Mutations in a nanobody designed against Bacillus thuringiensis ClpP

The starting design was a 122-residue nanobody (VHH) modelled against a helix and nearby loops of the Clp protease ClpP from Bacillus thuringiensis. All structures and effects on binding described here were computed, and none has been tested by experiment.

Target sequence, which may be only one domain of the protein: MTVKIDVKGPIISNDEAWIYDWFEMDATSPGKITKQLDNANSEDLIVSINSPGGYVDEGSEIYTALKNYSGHVEVQIVGLAASAASVIAMAGDKVRNCINQ

Starting nanobody: QVQLQESGGGLVQAGGSLRLSCAASGTIFRIYIMGWYRQAPGKERELVASILSGGRTKYADSVKGRFTISRDNAKNTVYLQMNSLKPEDTAVYYCAVLVESSEYPGLYSAYWGQGTQVTVSS

Co-folded model of the target and the binder:
């Protein structure tokens, strides 16, 4: 089975996630990602990225979480992967540029 | 580096009105969105109303037709006019903002206030 994870919008801290949710804006926090990884049961992942980046420390935390994940990780860049998001993209065992997919 | 100052809460009888204000001060390039959320004891936080810099508004279903949000971009201030208040509106009301970064387009900084108590008696 393949589990899909989205990295969309700014890379933000866990402390800020609630406010983005309430304004209905896309954002990605380390806690959101690690919760999804904990539930993925070592299944293969597709990580879809469309992000301008954000906080470097949070991006590095997400990178490390993906790198330590036991299943296969395919990163699909479906828009932009800039700044901290480009660091996250490098965690994939396979990386594809999937613009228009 | 942004401080939010809320005012206008208090005790009011059902059917009454209150007007909340929230002024943002400090180092501010441009506020993208301003809004109000509320939390009653033992309940989850609830978005009440929000307003974009261009004036587009959004309201929770529970307050539509009774509450009006507005903003003064020159003063970095958001207002919530609350009419036809009900006991169910009793909560601490919080102001929240997303401030645009001048250096990194598409990135924001989030701030929220300490809250102001609104109590609606029957």
């Amino acid at each position: 089975m393949t589990v899909k994870i989205d990295v969309k919008g700014p890379i933000i801290s866990n402390d800020e996630a609630w406010i983005y949710d309430w304004f209905e804006m896309d954002a990605t926090s380390p806690g959101k990602i690690t919760k999804q990884l904990d539930n993925a049961n070592s299944e293969d992942l597709i990580v879809s990225i469309n992000s301008p980046g954000g906080y470097v420390d949070e991006g590095s935390e997400i990178y490390t979480a993906l790198k330590n994940y036991s299943g296969h990780v395919e990163v699909q860049i479906v828009g932009l992967a800039a700044s901290a998001a480009s660091v996250i993209a490098m965690a994939g065992d396979k990386v594809r540029n999937c613009i228009n997919q | 580096q942004v401080q939010l100052q809320e005012s206008g809460g208090g005790l009011v009888q059902a059917g009454g009105s209150l007007r909340l204000s929230c002024a943002a001060s400090g180092t501010i390039f441009r506020i993208y969105i301003m809004g109000w959320y509320r939390q009653a004891p033992g309940k989850e936080r609830e978005l009440v109303a929000s307003i974009l810099s261009g004036g587009r508004t959004k309201y929770a279903d529970s307050v539509k037709g009774r509450f009006t949000i507005s903003r003064d971009n020159a003063k970095n201030t958001v207002y919530l006019q609350m009419n036809s208040l009900k006991p169910e509106d009793t909560a601490v009301y919080y102001c929240a903002v997303l401030v645009e970064s001048s250096e990194y387009p598409g990135l924001y900084s989030a701030y929220w206030g300490q809250g102001t108590q609104v109590t609606v008696s029957s």

Residues are numbered sequentially along each chain, without an antibody numbering scheme. The target helix presented a largely hydrophobic face made of W18, I19, Y20, W22 and F23. The binder's framework residues Y37, R45, L47 and W112 together covered target W18, I19 and W22. From CDR1, Y32 rested on target M25 and I33 on target F23. From CDR2, S50 also met F23, and K58 formed a salt bridge with target E24. In CDR3, L98, Y108 and A110 lay along the helix and the loop after it, while L107 reached target P10 and G54. Each variant was built on, and compared with, the best design so far, called the template.

The first mutation was S to K at position 109, in CDR3, where serine had no steady contact with the target. The variant ranked about level with the template and was not kept. The lysine formed a hydrogen bond to target Y55, but any benefit may have been offset by the cost of restraining a long, flexible side chain.

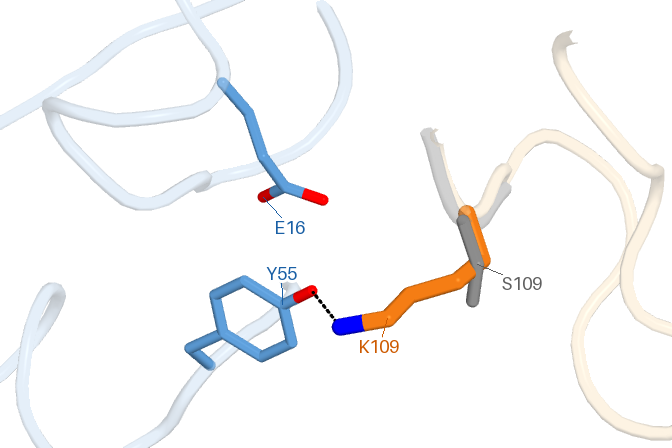
S to K at position 109, with the old side chain in gray, the new one in orange, and target E16 and Y55 in blue. Throughout, dashed lines are the polar contacts of just the one model drawn; the text counts only contacts that most of the models share.

Next came K to N at position 58, replacing the CDR2 lysine that paired with target E24. This variant ranked worse, and no reliable bound pose emerged. Asparagine is shorter and uncharged, so loss of the salt bridge was the likely cause.

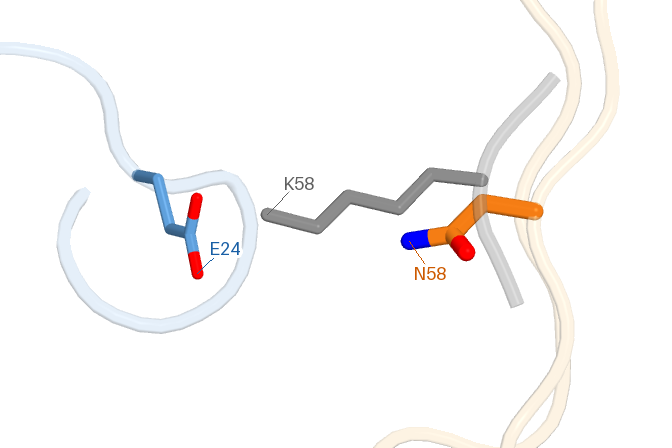
K to N at position 58, shown with target E24.

The mutation L to H at position 107 changed the CDR3 leucine lying against target P10 and G54. It ranked worse, with the nanobody's placement left uncertain. A proline ring and a glycine backbone offer a shallow surface that probably suited a nonpolar leucine better than a polar imidazole.

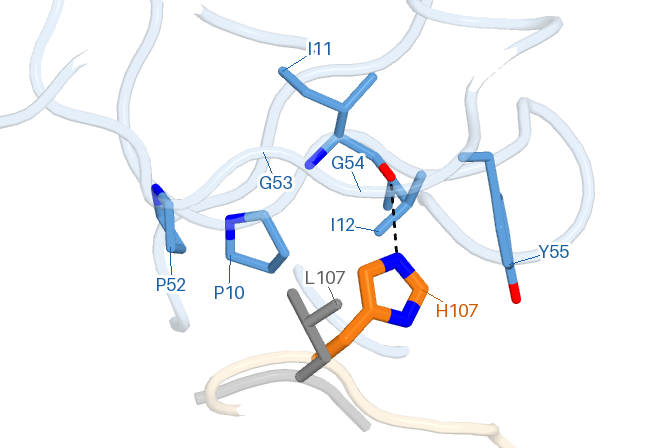
L to H at position 107, with the target segments P10 to I12 and P52 to Y55.

In CDR2, S to I at position 50 enlarged a residue in contact with target F23. The result ranked worse than the template, and its contacts could not be assigned with confidence. Although isoleucine is a reasonable partner for an aromatic ring, there may have been too little room for its branched side chain.

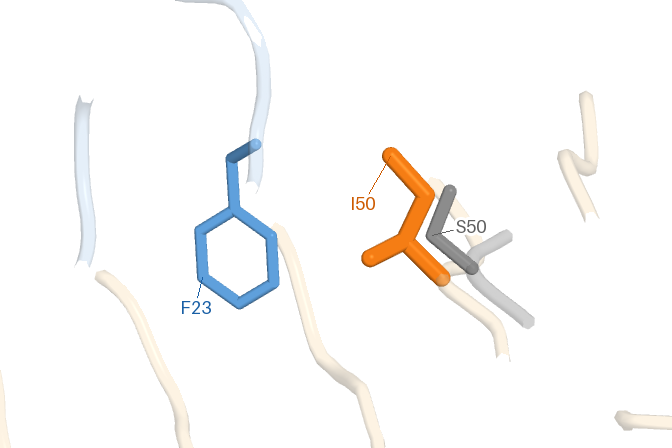
S to I at position 50, beside target F23.

The next variant carried Y to V at position 111, a CDR3 residue that only grazed target I19. It ranked worse and lacked a dependable pose. So slight a contact did not explain the result, though the tyrosine may have helped support the shape of CDR3.

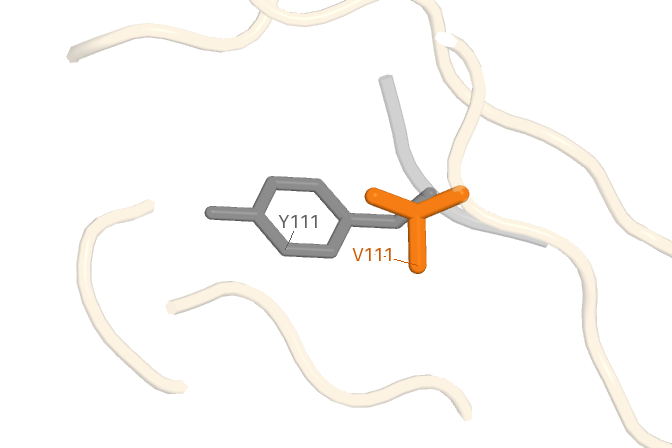
Y to V at position 111, overlaid on the template's pose, with no target residue near enough to draw.

At the end of CDR1, G to S at position 35 added a side chain where glycine had been just in reach of target F23. This ranked far worse, and the complex could not be modelled confidently. Even a serine may have crowded the space beneath F23 or disturbed the binder's own packing.

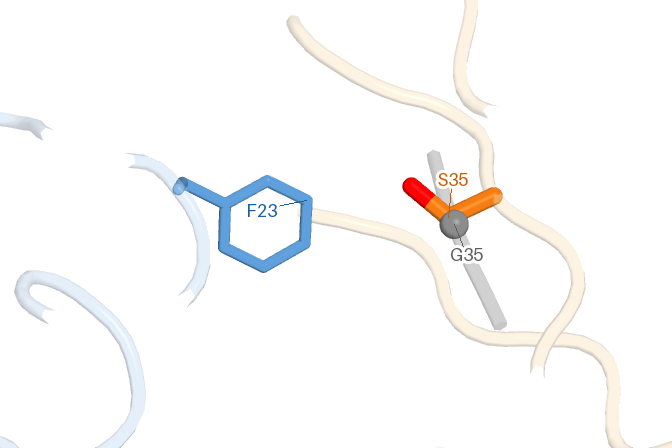
G to S at position 35, shown with target F23.

The mutation A to Y at position 110 put a large ring in place of the CDR3 methyl group that met target E16 and I19. The variant ranked worse, so the starting design remained the template. No trustworthy pose was obtained, plausibly because the tyrosine could not fit so close to the helix.

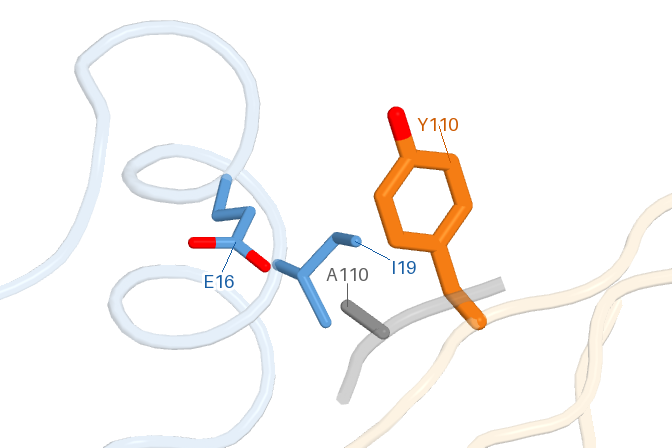
A to Y at position 110, with target E16 and I19.

Back in CDR1, I to G at position 33 removed a side chain that pressed against target F23. The variant ranked better and became the template. Glycine itself hardly touched F23, but binder L52 now met that ring, binder L47 reached target W18, and binder L107 reached target P52. Binder W112 lost its contact with W18. Removing the branched isoleucine may have let the helix settle differently against the binder, with neighboring residues taking over the packing.

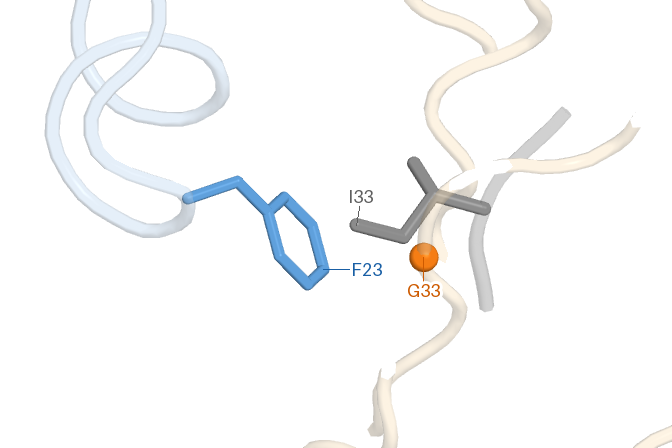
I to G at position 33, beside target F23.

On the template carrying G33, V to S at position 97 changed a residue at the base of CDR3 with only marginal contact to target I19. It ranked better and was carried forward. The serine touched I19 just as lightly, and binder L107 lost its contact with target P52. The contacts did not explain the gain, which may have come from an effect on the loop's conformation.

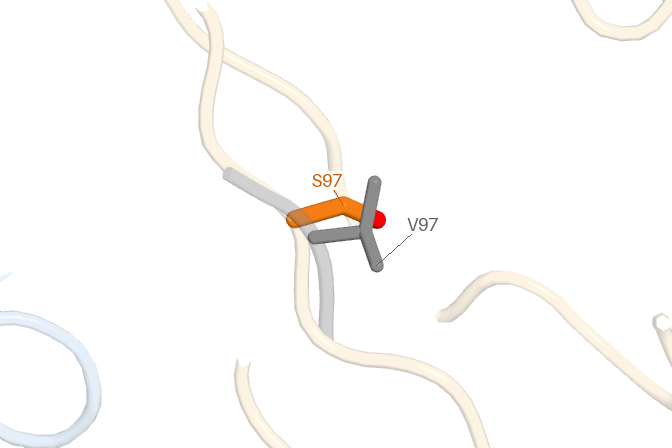
V to S at position 97, with no target residue close enough to appear.

The adjacent mutation, L to Y at position 98, replaced a leucine nestled among target I19, Y20, F23 and M25. This variant ranked far worse and gave no convincing bound arrangement. Those residues probably formed a hydrophobic pocket closely matched to leucine, with little room for a longer ring ending in a hydroxyl.

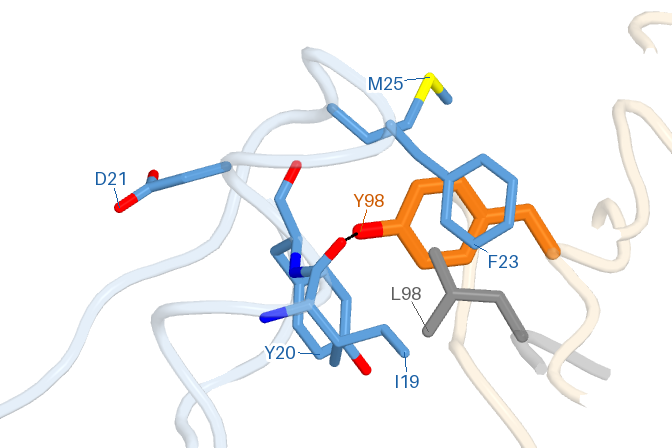
L to Y at position 98, with target I19, Y20, D21, F23 and M25.

In CDR2, L to F at position 52 altered a leucine that lay against target F23. The phenylalanine variant ranked better, and F52 joined G33 and S97 in the template. It kept the contact with F23, while binder L107 settled onto target G54, as in the starting design, and binder A110 gained a backbone hydrogen bond to target Y20. The broader aromatic surface probably fitted F23 more fully and may have helped seat CDR3 as well.

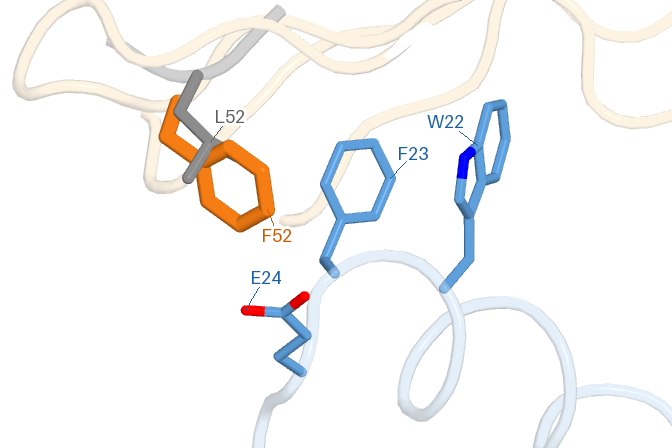
L to F at position 52, with target W22, F23 and E24.

S to K at position 109 was then made on this template, in which the serine lightly brushed target Y20. This time it ranked far worse. The lysine lay against target Y55, and binder L107 lost contact with target G54. CDR3 may now have been seated in a way that left less freedom to accommodate lysine. A mutation that had been neutral in the starting design was therefore costly in a closely related one.

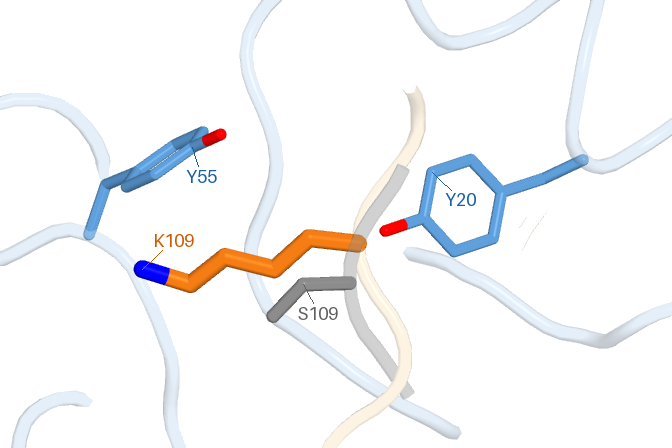
S to K at position 109, with target Y20 and Y55.

The mutation L to K at position 107 introduced a charge where leucine covered target P10 and G54. The variant ranked far worse than the template. Lysine retained only a glancing contact with G54, and the backbone hydrogen bond between binder A110 and target Y20 disappeared. Together with the histidine variant, this suggested that a nonpolar side chain here helped hold CDR3 in place.

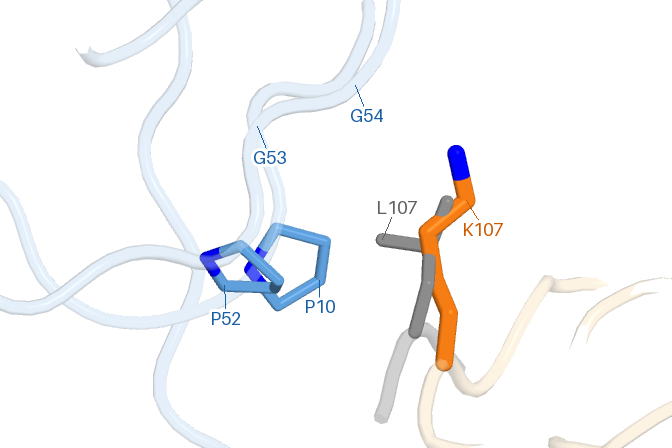
L to K at position 107, with target P10, P52, G53 and G54.

Next, G to D at position 33 restored a side chain where glycine scarcely reached target F23. The ranking was essentially unchanged, and glycine stayed. The aspartate packed against F23, binder F52 gained contact with target E24, and binder Y108 gained packing against target P10 and Y20. In exchange, binder Y32, L98 and L107 lost contact with target F23, I19 and G54, respectively. These shifts appeared to cancel, suggesting that the position could accept a short side chain even though isoleucine had suited it less well.

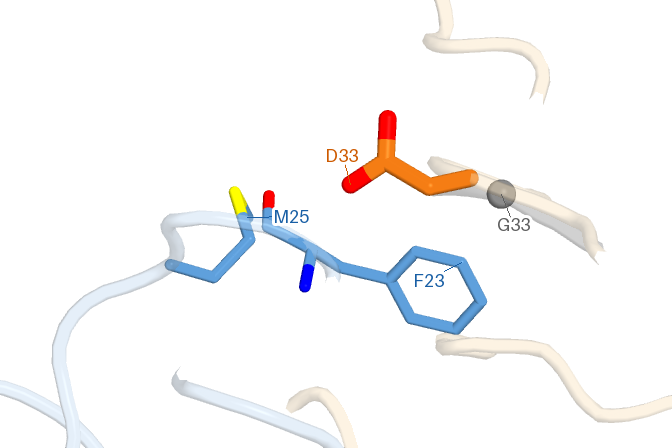
G to D at position 33, with target F23 and M25.

A to Y at position 110 was repeated on the current template, where alanine touched target I19 and Y20 and made a backbone hydrogen bond to Y20. It ranked far worse, again without a reliable pose. Both results at this position were consistent with a need for a small side chain that let the backbone approach the helix.

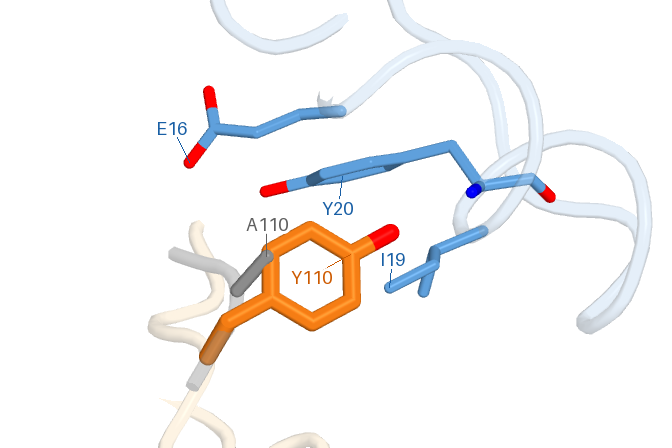
A to Y at position 110, with target E16, I19 and Y20.

The mutation F to K at position 52 exchanged the ring resting on target F23 for a flexible, charged chain. This ranked worse. The lysine still touched F23 and added a salt bridge with target E24, while binder L107 came away from target G54. The new charge pair, probably weakened by surrounding water, seemed not to make up for the lost aromatic packing.

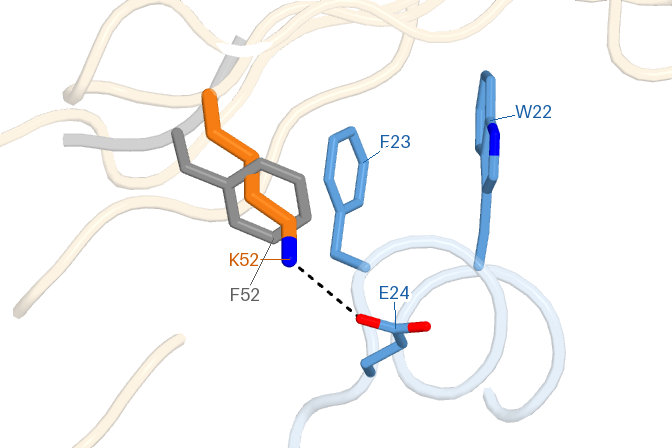
F to K at position 52, with target W22, F23 and E24.

L to I at position 98 substituted an isomer for the leucine contacting target I19, Y20, F23 and M25. The variant ranked far worse and could not be placed on the target with confidence. Isoleucine has the same size and similar hydrophobicity but branches closer to the backbone. Taken with the tyrosine result, this suggested that shape mattered here, either for filling the pocket or for maintaining the loop.

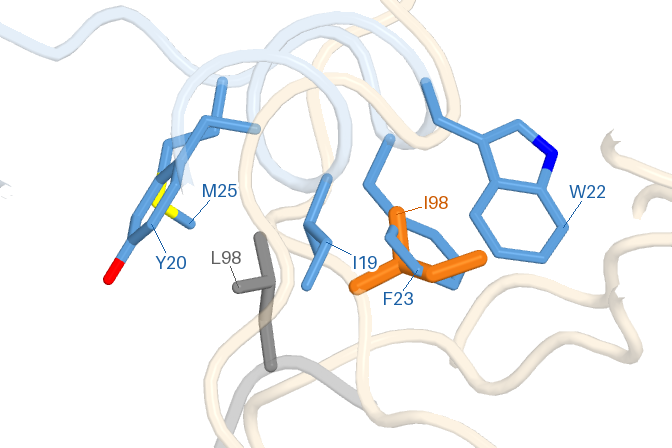
L to I at position 98, overlaid on the template's pose, with target I19, Y20, W22, F23 and M25.

The best design overall carried I to G at position 33, L to F at position 52 and V to S at position 97. It ranked far better than the starting design, and its interface was predicted with confidence.

Final nanobody: QVQLQESGGGLVQAGGSLRLSCAASGTIFRIYGMGWYRQAPGKERELVASIFSGGRTKYADSVKGRFTISRDNAKNTVYLQMNSLKPEDTAVYYCASLVESSEYPGLYSAYWGQGTQVTVSS

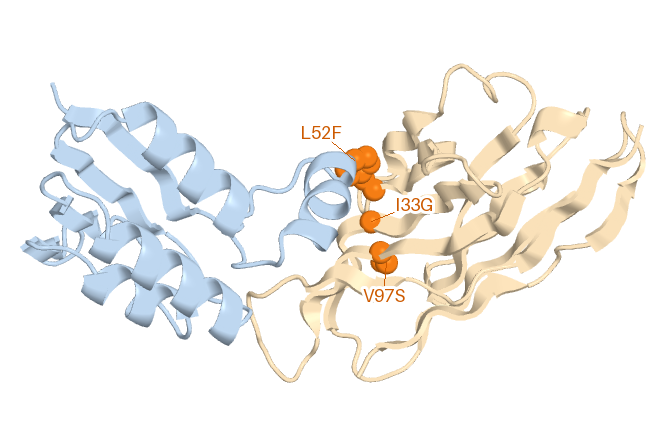
The whole final complex, with the target in pale blue, the binder in pale orange, and the side chains that differ from the start as orange spheres.

The predictions favored a binder that closely covered the target's hydrophobic helix. In the final model, framework Y37, R45, L47 and W112 collectively met target E16, W18, I19 and W22, although none of these binder positions was mutated. Binder Y32, S50, F52 and L98 surrounded target F23, with L98 also reaching target I19, Y20 and M25. Binder Y108 and A110 made backbone hydrogen bonds to target Y20, and binder R56 and K58 both paired with target E24.

Among the residues tried, the predictions favored leucine at binder position 98, an aromatic ring at 52, a positive charge at 58, and a nonpolar leucine at 107 against the target loops. They favored small residues at several other sites: glycine at 35, serine at 50, alanine at 110, and glycine or aspartate at 33. Serine at 97 and tyrosine at 111 were also preferred, despite little direct contact. The changes to avoid, on these predictions, were added bulk at 35, 50 or 110, a different shape at 98, polar or charged replacements at 107, and lysine at 52 or 109, even where it offered a new contact with the target.